# Editing a minibinder against a DUF6879 protein

A methionine at the very start of the target chain offers a flexible, nonpolar side chain at a site made of strands, loops and acidic helical surfaces. The target is a DUF6879 domain-containing protein from Actinomycetes, and the binder is an 83-residue helical miniprotein. Every structure and outcome here is computed, not measured.

Target sequence: MEPITYREFQDALRSVKRAWHLELRDTYKVTYEKAPIARWRNGEPEDFAFLEEWLSFVREVTDRGLAVERLRLVTLPHTEYTQWSLFVAEQNVAAGEDVRYLPIREPLGVALPAEDCWLLDDDRLILSLFAPDGEAGGFAREEDPELIAEYRAVRDALWPMGISHSEYVTR

Starting binder: MSKKNKKLTLSQLIILLKIARHEKKAKRNGGKRTPMPKEDREKARKALDELGEEMEKGNEEFSEEQKEAYESYKKILEKIEKQ

Structure prediction before any mutation:
């Protein structure tokens, strides 16, 4: 597996028809999210400036017909991070992402992979790497065919089970 | 107590992931290990030794989670090296 830059990650997404993103953690420690989480916790207004570069990119690629899909596995009761992320994800949906949630109350019938990912079409795997303490670490291109096939099987099993953001937030 | 978070480089994260994958494969195979490639073992040893040196110089810059993860990976690498 080889490290890639955020620009290389964006260019990879521009080159495909489907980008499936799997989020396995209940909590992430992303530096630029610290201030927004604090604002939300304190009931302060949010203009989503911290997310605008990503949202602008999503609008660009979804306007060209890329399917940007996001599956988030969550525990119940929701962690504080999950509660905040549900609030934020309205922006992702408005930009053109298909955001879905899968609550983990019982065994899923499929073994979960170790790392968050972006599976591009059926055959290109990018891992989203996090330190053991949850700090964001970057992206790596994965080329092992057996691992790519494992992630494809996870996507095909779990994506249909996901509950859309609009339905999930009304429950 | 002051809480600190030292960022790992992407290269360090990749090597830690390779260590973790090797351990996962061994557990799936009933403890039987295939040798890690020599280049990867050497990179892993170098990365962990550098992290250990950084921790000795500035231990308070590392979170407890980072220190615990380091010790866990160190133990795994020792097992890999004893084959």
């Amino acid at each position: 597996m080889e490290p890639i830059t955020y620009r290389e990650f964006q260019d990879a997404l521009r080159s495909v028809k489907r980008a499936w993103h799997l989020e396995l953690r209940d909590t992430y420690k992303v530096t630029y999210e610290k201030a927004p989480i604090a604002r939300w916790r304190n009931g302060e207004p949010e203009d989503f400036a911290f997310l605008e570069e990503w949202l602008s990119f999503v609008r660009e690629v979804t306007d060209r017909g890329l399917a940007v899909e996001r599956l988030r596995l969550v525990t119940l009761p929701h962690t504080e991070y999950t509660q905040w992320s549900l609030f934020v994800a309205e922006q992702n949906v408005a930009a053109g992402e298909d955001v879905r949630y899968l609550p983990i109350r019982e065994p899923l019938g499929v073994a979960l992979p170790a790392e968050d990912c972006w599976l591009l079409d059926d055959d290109r795997l990018i891992l989203s790497l996090f330190a053991p303490d949850g700090e964001a670490g970057g992206f790596a291109r994965e080329e092992d065919p057996e691992l790519i096939a494992e992630y494809r099987a996870v996507r095909d099993a779990l994506w249909p089970m996901g509950i859309s953001h609009s339905e999930y937030v009304t429950r | 107590m002051s809480k600190k978070n030292k960022k790992l480089t992407l290269s360090q994260l990749i090597i830690l992931l390779k260590i973790a994958r090797h351990e996962k494969k061994a557990k799936r195979n009933g403890g039987k290990r295939t040798p890690m490639p020599k280049e990867d073992r050497e990179k892993a040893r170098k990365a962990l030794d550098e992290l250990g040196e950084e921790m000795e110089k500035g231990n308070e810059e590392f979170s407890e989670e980072q220190k615990e993860a380091y010790e866990s990976y160190k133990k795994i690498l020792e097992k890999i090296e004893k084959q």

On the binder's first helix, Leu10 rests against target Pro3 and Gly138, and Leu13 against target Leu129, Phe130, Ala131 and Gly137. Binder Ile14 meets target Met1, Pro3 and Ala140, while binder Leu17 meets target Met1 and Glu115. All edits are to the binder, and this design is the first running best.

## Mutant 1

How does p.Lys3Arg + p.Leu10Lys + p.Ala69Ile bind compared with the running best?

It is predicted to bind more weakly, with no reliable pose. Loop residue Lys3 has no steady contact to lose, but Leu10 sits on target Pro3 and Gly138, and third-helix Ala69 on target Pro132. Charge at position 10 or bulk at 69 may disturb that packing.

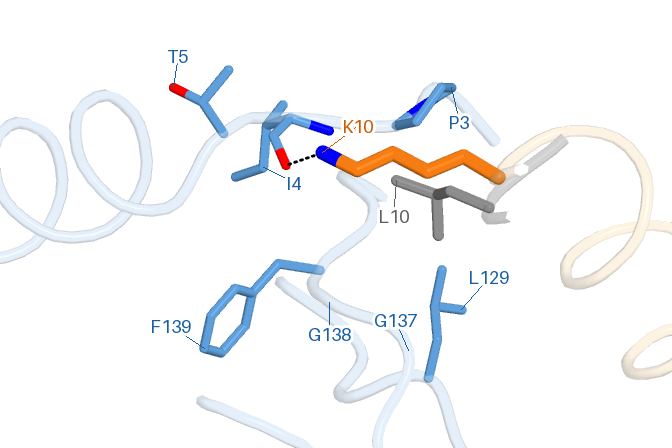
The p.Leu10Lys edit near target Pro3, Leu129 and Gly138, with the old side chain gray, the new one orange and target residues blue. The close-ups each come from a single predicted structure, whose polar contacts are dashed; the discussion ignores those that don't recur across predictions.

## Mutant 2

Does binding rise after p.Leu10Ile + p.Leu13Phe + p.Ala69Tyr?

No, predicted binding falls, and the binder's placement becomes uncertain. Isoleucine changes the branching beside target Pro3, while the aromatic rings could crowd the target stretch from Leu129 to Pro132. Their effects cannot be separated.

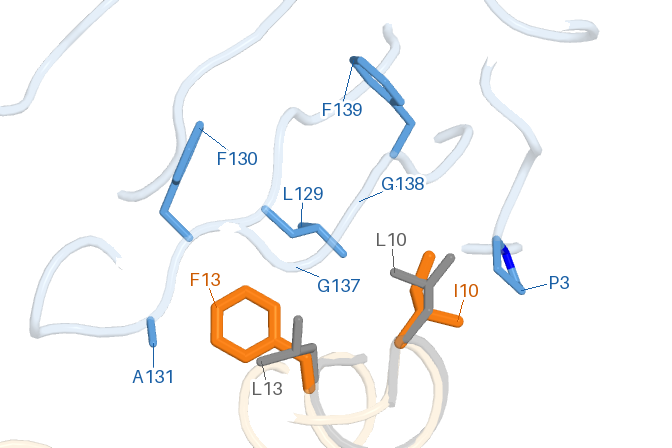
The p.Leu10Ile and p.Leu13Phe edits near target Pro3, Leu129, Phe130 and Ala131.

## Mutant 3

Is p.Leu17Pro + p.Arg21His + p.Lys24Gly worth synthesizing for tighter binding?

No, it is expected to bind far worse, and no dependable complex emerges. Proline and glycine both tend to destabilize helices, and both land in the first helix. Histidine, shorter and mostly neutral, is also unlikely to preserve Arg21's salt bridge to target Glu142.

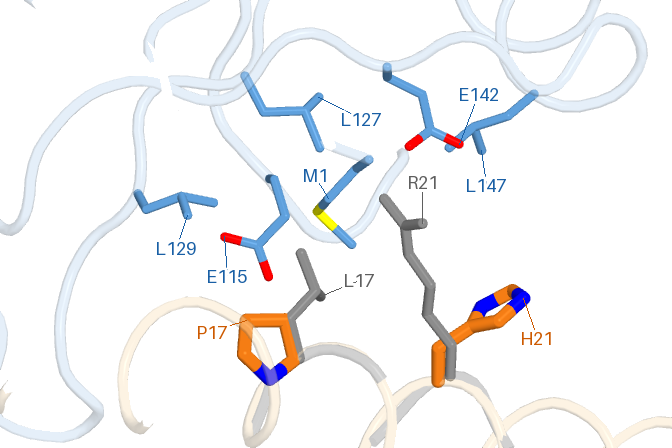
The p.Leu17Pro and p.Arg21His edits, overlaid on the earlier pose, near target Met1, Glu115 and Glu142.

## Mutant 4

How does p.Ile14Tyr + p.Lys24Arg + p.Leu48Phe + p.Tyr70Phe compare with the running best?

Its modelled binding is far weaker, and its pose is unresolved. Of the replaced residues, only Ile14 steadily touches the target. Tyrosine may be too large for its place among target Met1, Pro3 and Ala140, although the edits at 48 and 70, in the second and third helices, could also disturb the fold.

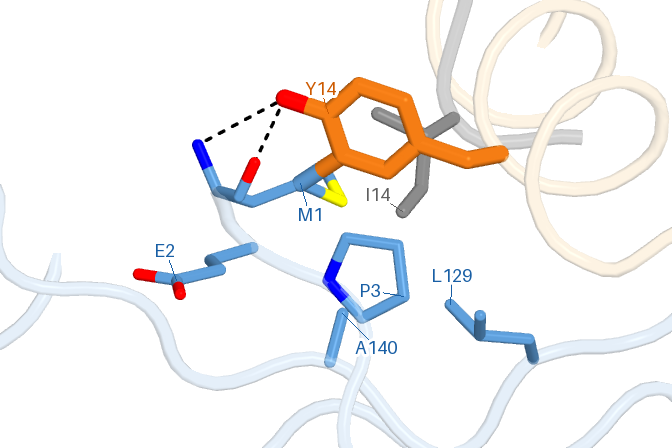
The p.Ile14Tyr edit near target Met1, Pro3 and Ala140.

## Mutant 5

Does binding rise after p.Lys24Arg alone?

Yes, it is predicted to rise, and this mutant becomes the running best. Lys24, on the first helix, has no steady partner, whereas arginine brushes target Ala114 and Glu115. That light touch explains little, but binder Ile14 and Leu17 also gain packing against target Leu129, and binder Lys18 against target Met1, suggesting a better-seated helix. Mutant 4 carries the same edit, so a helpful change can hide among harmful ones.

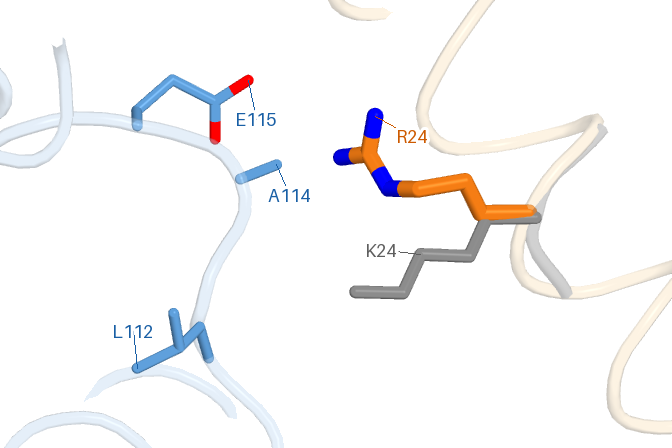
The p.Lys24Arg edit near target Leu112, Ala114 and Glu115.

## Mutant 6

Is p.Leu10Glu worth making if the goal is tighter binding?

No, predicted binding is far worse, with no trustworthy placement. Leu10 covers target Pro3 and Gly138, where a carboxylate would probably lose water without gaining a positive partner. Lysine here in mutant 1 fits the same reading, that this patch disfavors charge.

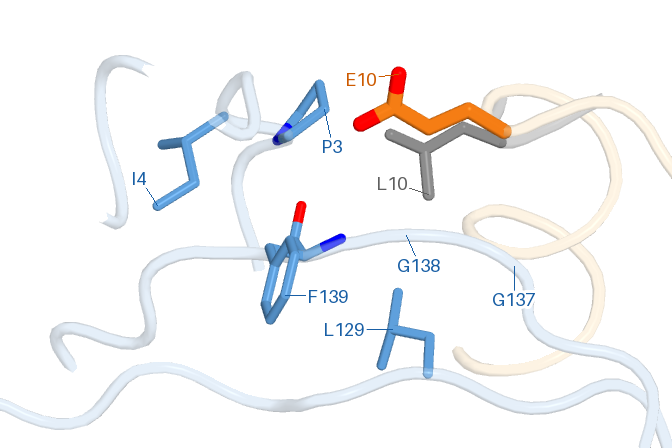
The p.Leu10Glu edit, overlaid on the earlier pose, near target Pro3 and Gly138.

## Mutant 7

How does p.Lys18Gln bind relative to the running best?

It is computed to bind more weakly. Lys18, on the first helix, lies against target Met1, which glutamine only grazes. Lysine has a long hydrocarbon stem beneath its charge, and this may supply packing that the shorter glutamine cannot.

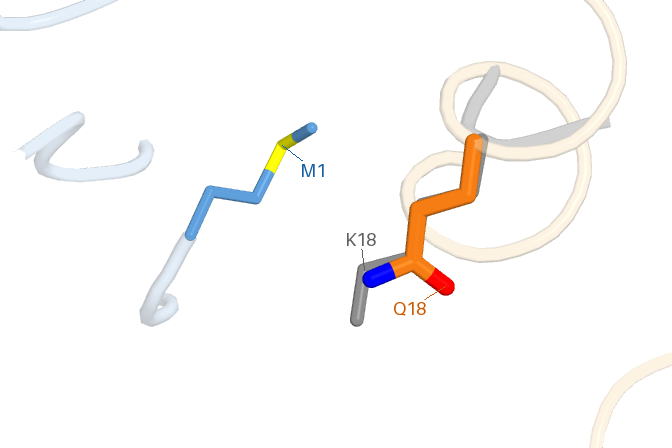
The p.Lys18Gln edit beside target Met1.

## Mutant 8

Does p.Lys18Leu raise binding?

No, predicted binding falls sharply, and the pose becomes unreliable. If nonpolar contact with target Met1 were enough, leucine should serve. Together with glutamine's result, this suggests that lysine's reach, its charge, or both matter.

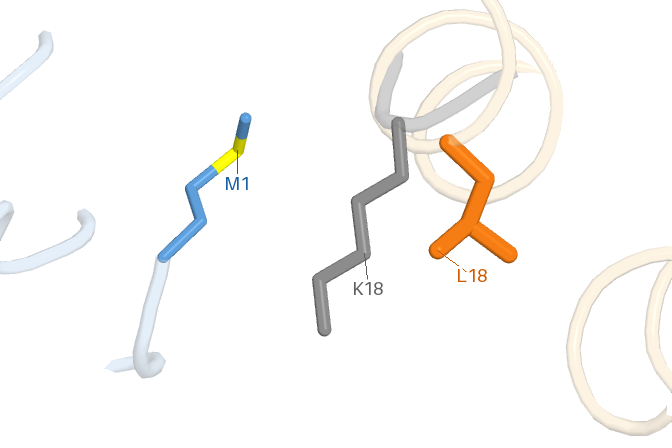
The p.Lys18Leu edit, overlaid on the earlier pose, beside target Met1.

## Mutant 9

Is p.Lys7His + p.Leu8Lys + p.Leu17Arg + p.Tyr73Val worth synthesizing for a tighter hold?

No, it is expected to bind far worse and cannot be placed with confidence. In the running best, loop residue Lys7 lies against target Glu135, while binder Leu8 and Tyr73 skim target Ala131 and Pro132, respectively. Leu17 packs against target Met1 and Leu129, so a charge there is a plausible, though unisolated, cause.

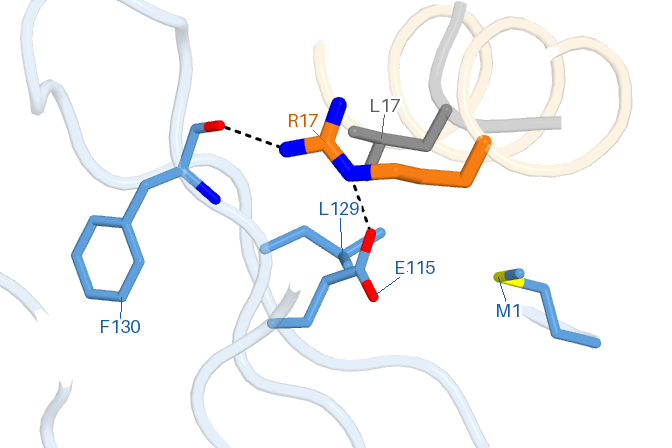
The p.Leu17Arg edit near target Met1, Glu115 and Leu129.

## Mutant 10

How does p.Leu17Met bind compared with the running best?

It is predicted to bind far more weakly, without a settled pose. Methionine is still nonpolar, so the size of the loss is hard to explain. The surface formed by target Met1 and Leu129 may need leucine's branched, less flexible shape.

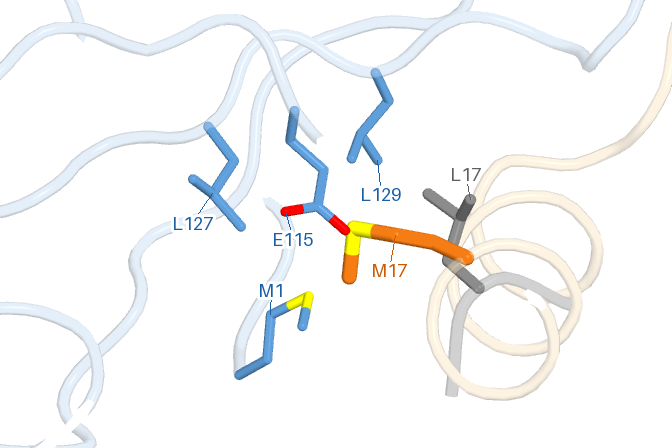
The p.Leu17Met edit near target Met1, Leu127 and Leu129.

## Mutant 11

Does binding rise after p.Ile14Val + p.Ala20Lys + p.Arg21Leu + p.Ala69Gly?

Yes, modelled binding rises, and all four edits enter the running best. Val14 keeps isoleucine's contacts with target Met1, Pro3 and Leu129. Farther along the first helix, where Ala20 has no steady partner, Lys20 forms a salt bridge with target Glu115, packs against target Ala114 and hydrogen-bonds to its backbone, despite the like charge of nearby target Arg25.

Leu21 trades the salt bridge to target Glu142 for packing against target Leu147, and Gly69 retains only a light touch on target Pro132. Elsewhere, binder Leu8 and Leu16 gain target Pro132, and binder Leu17 gains target Leu127, while binder Lys7 and Leu13 lose their packing against target Glu135 and Phe130, respectively. Lys20 offers an attractive explanation, but no edit is tested alone.

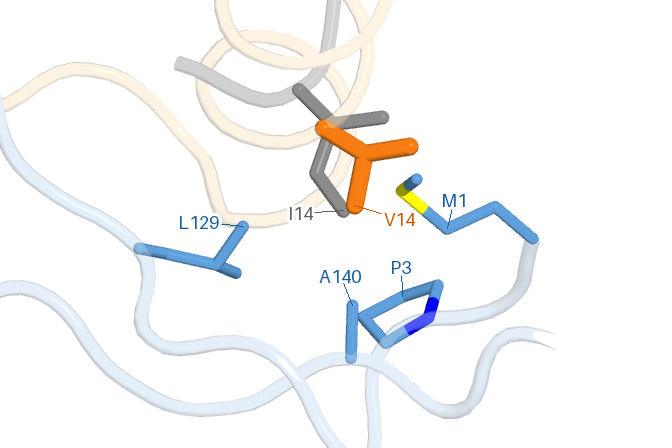
The p.Ile14Val edit near target Met1, Pro3 and Leu129.

## Mutant 12

Is p.Arg24Leu worth making for tighter binding?

No, its predicted binding is far worse, with no convincing pose. In the current running best, Arg24 hydrogen-bonds to the backbone of target Leu112, lies along target Pro113 and Ala114, and forms a salt bridge with target Glu150. Leucine can supply neither polar interaction, which probably accounts for the loss.

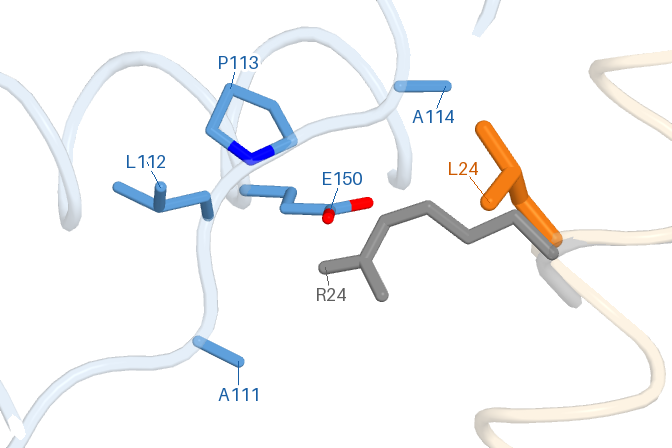
The p.Arg24Leu edit, overlaid on the earlier pose, near target Leu112, Pro113 and Glu150.

## Mutant 13

How does p.Gln66Asn compare with the running best?

It is predicted to bind more tightly and is carried forward. Gln66, on the third helix, simply rests against target Asp133. Asparagine keeps that contact and hydrogen-bonds to both the aspartate's side chain and its backbone, perhaps because the shorter stem positions the amide better.

Binder Ser63 also gains a hydrogen bond to target Asp133, binder Glu65 packs against the same residue, and binder Lys7 forms a salt bridge with target Glu135. In exchange, Glu65 loses a salt bridge to target Lys29, and binder Leu8 eases off target Pro132.

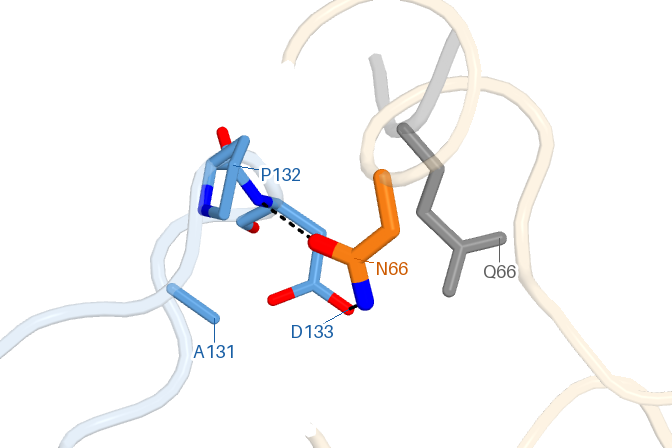
The p.Gln66Asn edit near target Ala131, Pro132 and Asp133.

## Mutant 14

Does binding rise after p.Leu10Pro + p.Leu16Phe + p.Asn59Glu?

Yes, computed binding rises, making this the running best. Leu10 by now packs against target Pro3 and Leu129, whereas proline only grazes these and target Gly137. Phe16 keeps leucine's contact with target Pro132, and loop position 59 has no steady contact either way. Binder Leu13 regains target Phe130, while binder Leu17 loses target Leu129.

These contacts do not clearly explain the gain. Proline may suit position 10 because it is uncharged and falls near the helix's start, and aromatic rings often stack well on prolines such as the target's, but neither idea is isolated here.

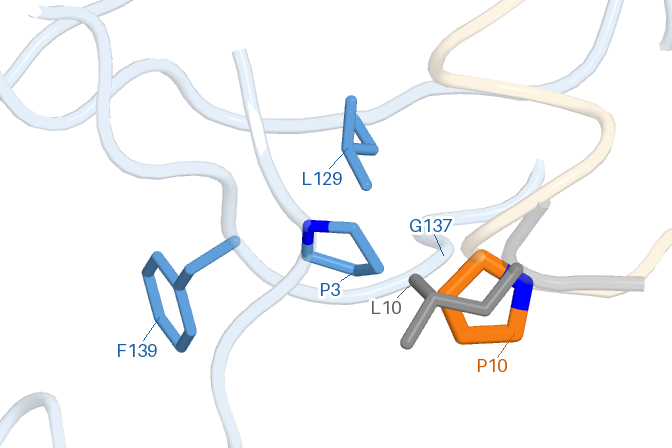
The p.Leu10Pro edit near target Pro3, Leu129 and Gly137.

## Mutant 15

Is p.Leu8Asn + p.Lys18Asn + p.Lys25Arg + p.Arg28Lys worth synthesizing for tighter binding?

No, it is expected to bind far worse, and its placement is uncertain. Loop residue Leu8 only brushes target Ala131 and Pro132. Shortening Lys18 probably sacrifices contact with target Met1, as in mutant 7. The first-helix swaps at 25 and 28 preserve charge but may misalign their salt bridges to target Glu146 and Glu150, respectively.

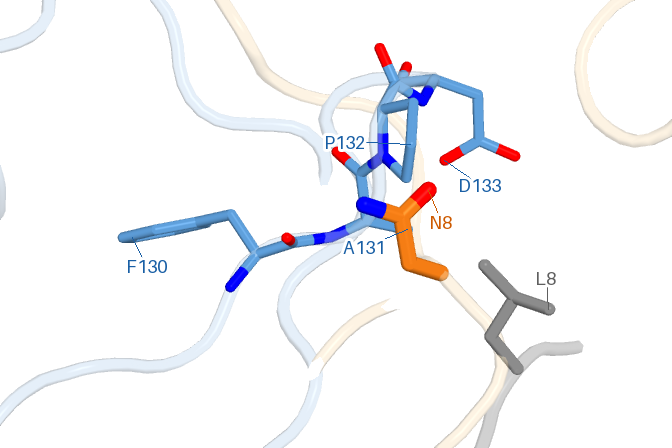
The p.Leu8Asn edit, overlaid on the earlier pose, near target Ala131 and Pro132.

## What this target wants

The best design overall is mutant 14, which has a confident modelled interface and is predicted to bind far better than the start. It carries p.Leu10Pro + p.Ile14Val + p.Leu16Phe + p.Ala20Lys + p.Arg21Leu + p.Lys24Arg + p.Asn59Glu + p.Gln66Asn + p.Ala69Gly.

Final binder: MSKKNKKLTPSQLVIFLKIKLHERKAKRNGGKRTPMPKEDREKARKALDELGEEMEKGEEEFSEENKEGYESYKKILEKIEKQ

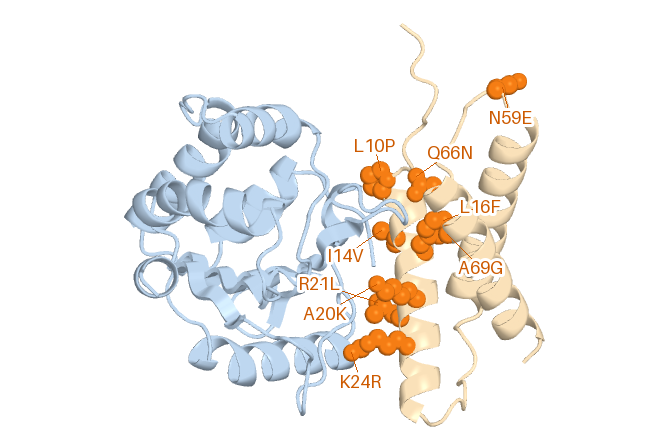
The whole final complex, with the target pale blue, the binder pale orange and side chains that differ from the start as orange spheres.

The predictions favor a first helix with a compact nonpolar face, in which Leu13, Val14 and Leu17 cover target Met1, Pro3 and the strand around Leu129. Binder Lys18 adds a long side chain against target Met1, and binder Phe16 and Leu21 extend the packing to target Pro132 and Leu147.

Farther along, they favor positive charges facing target Glu115, Glu146 and Glu150, supplied by binder Lys20, Arg24, Lys25 and Arg28. At target Asp133, they favor short hydrogen-bonding side chains such as binder Ser63 and Asn66. Single edits give the clearest support to binder Leu17, Lys18, Arg24 and Asn66.

They disfavor charge at binder position 10, the tested replacements for Leu17 and Lys18, and leucine at 24. Aromatic rings at 13, 14 and 69 also look best avoided, although that evidence comes only from combined edits.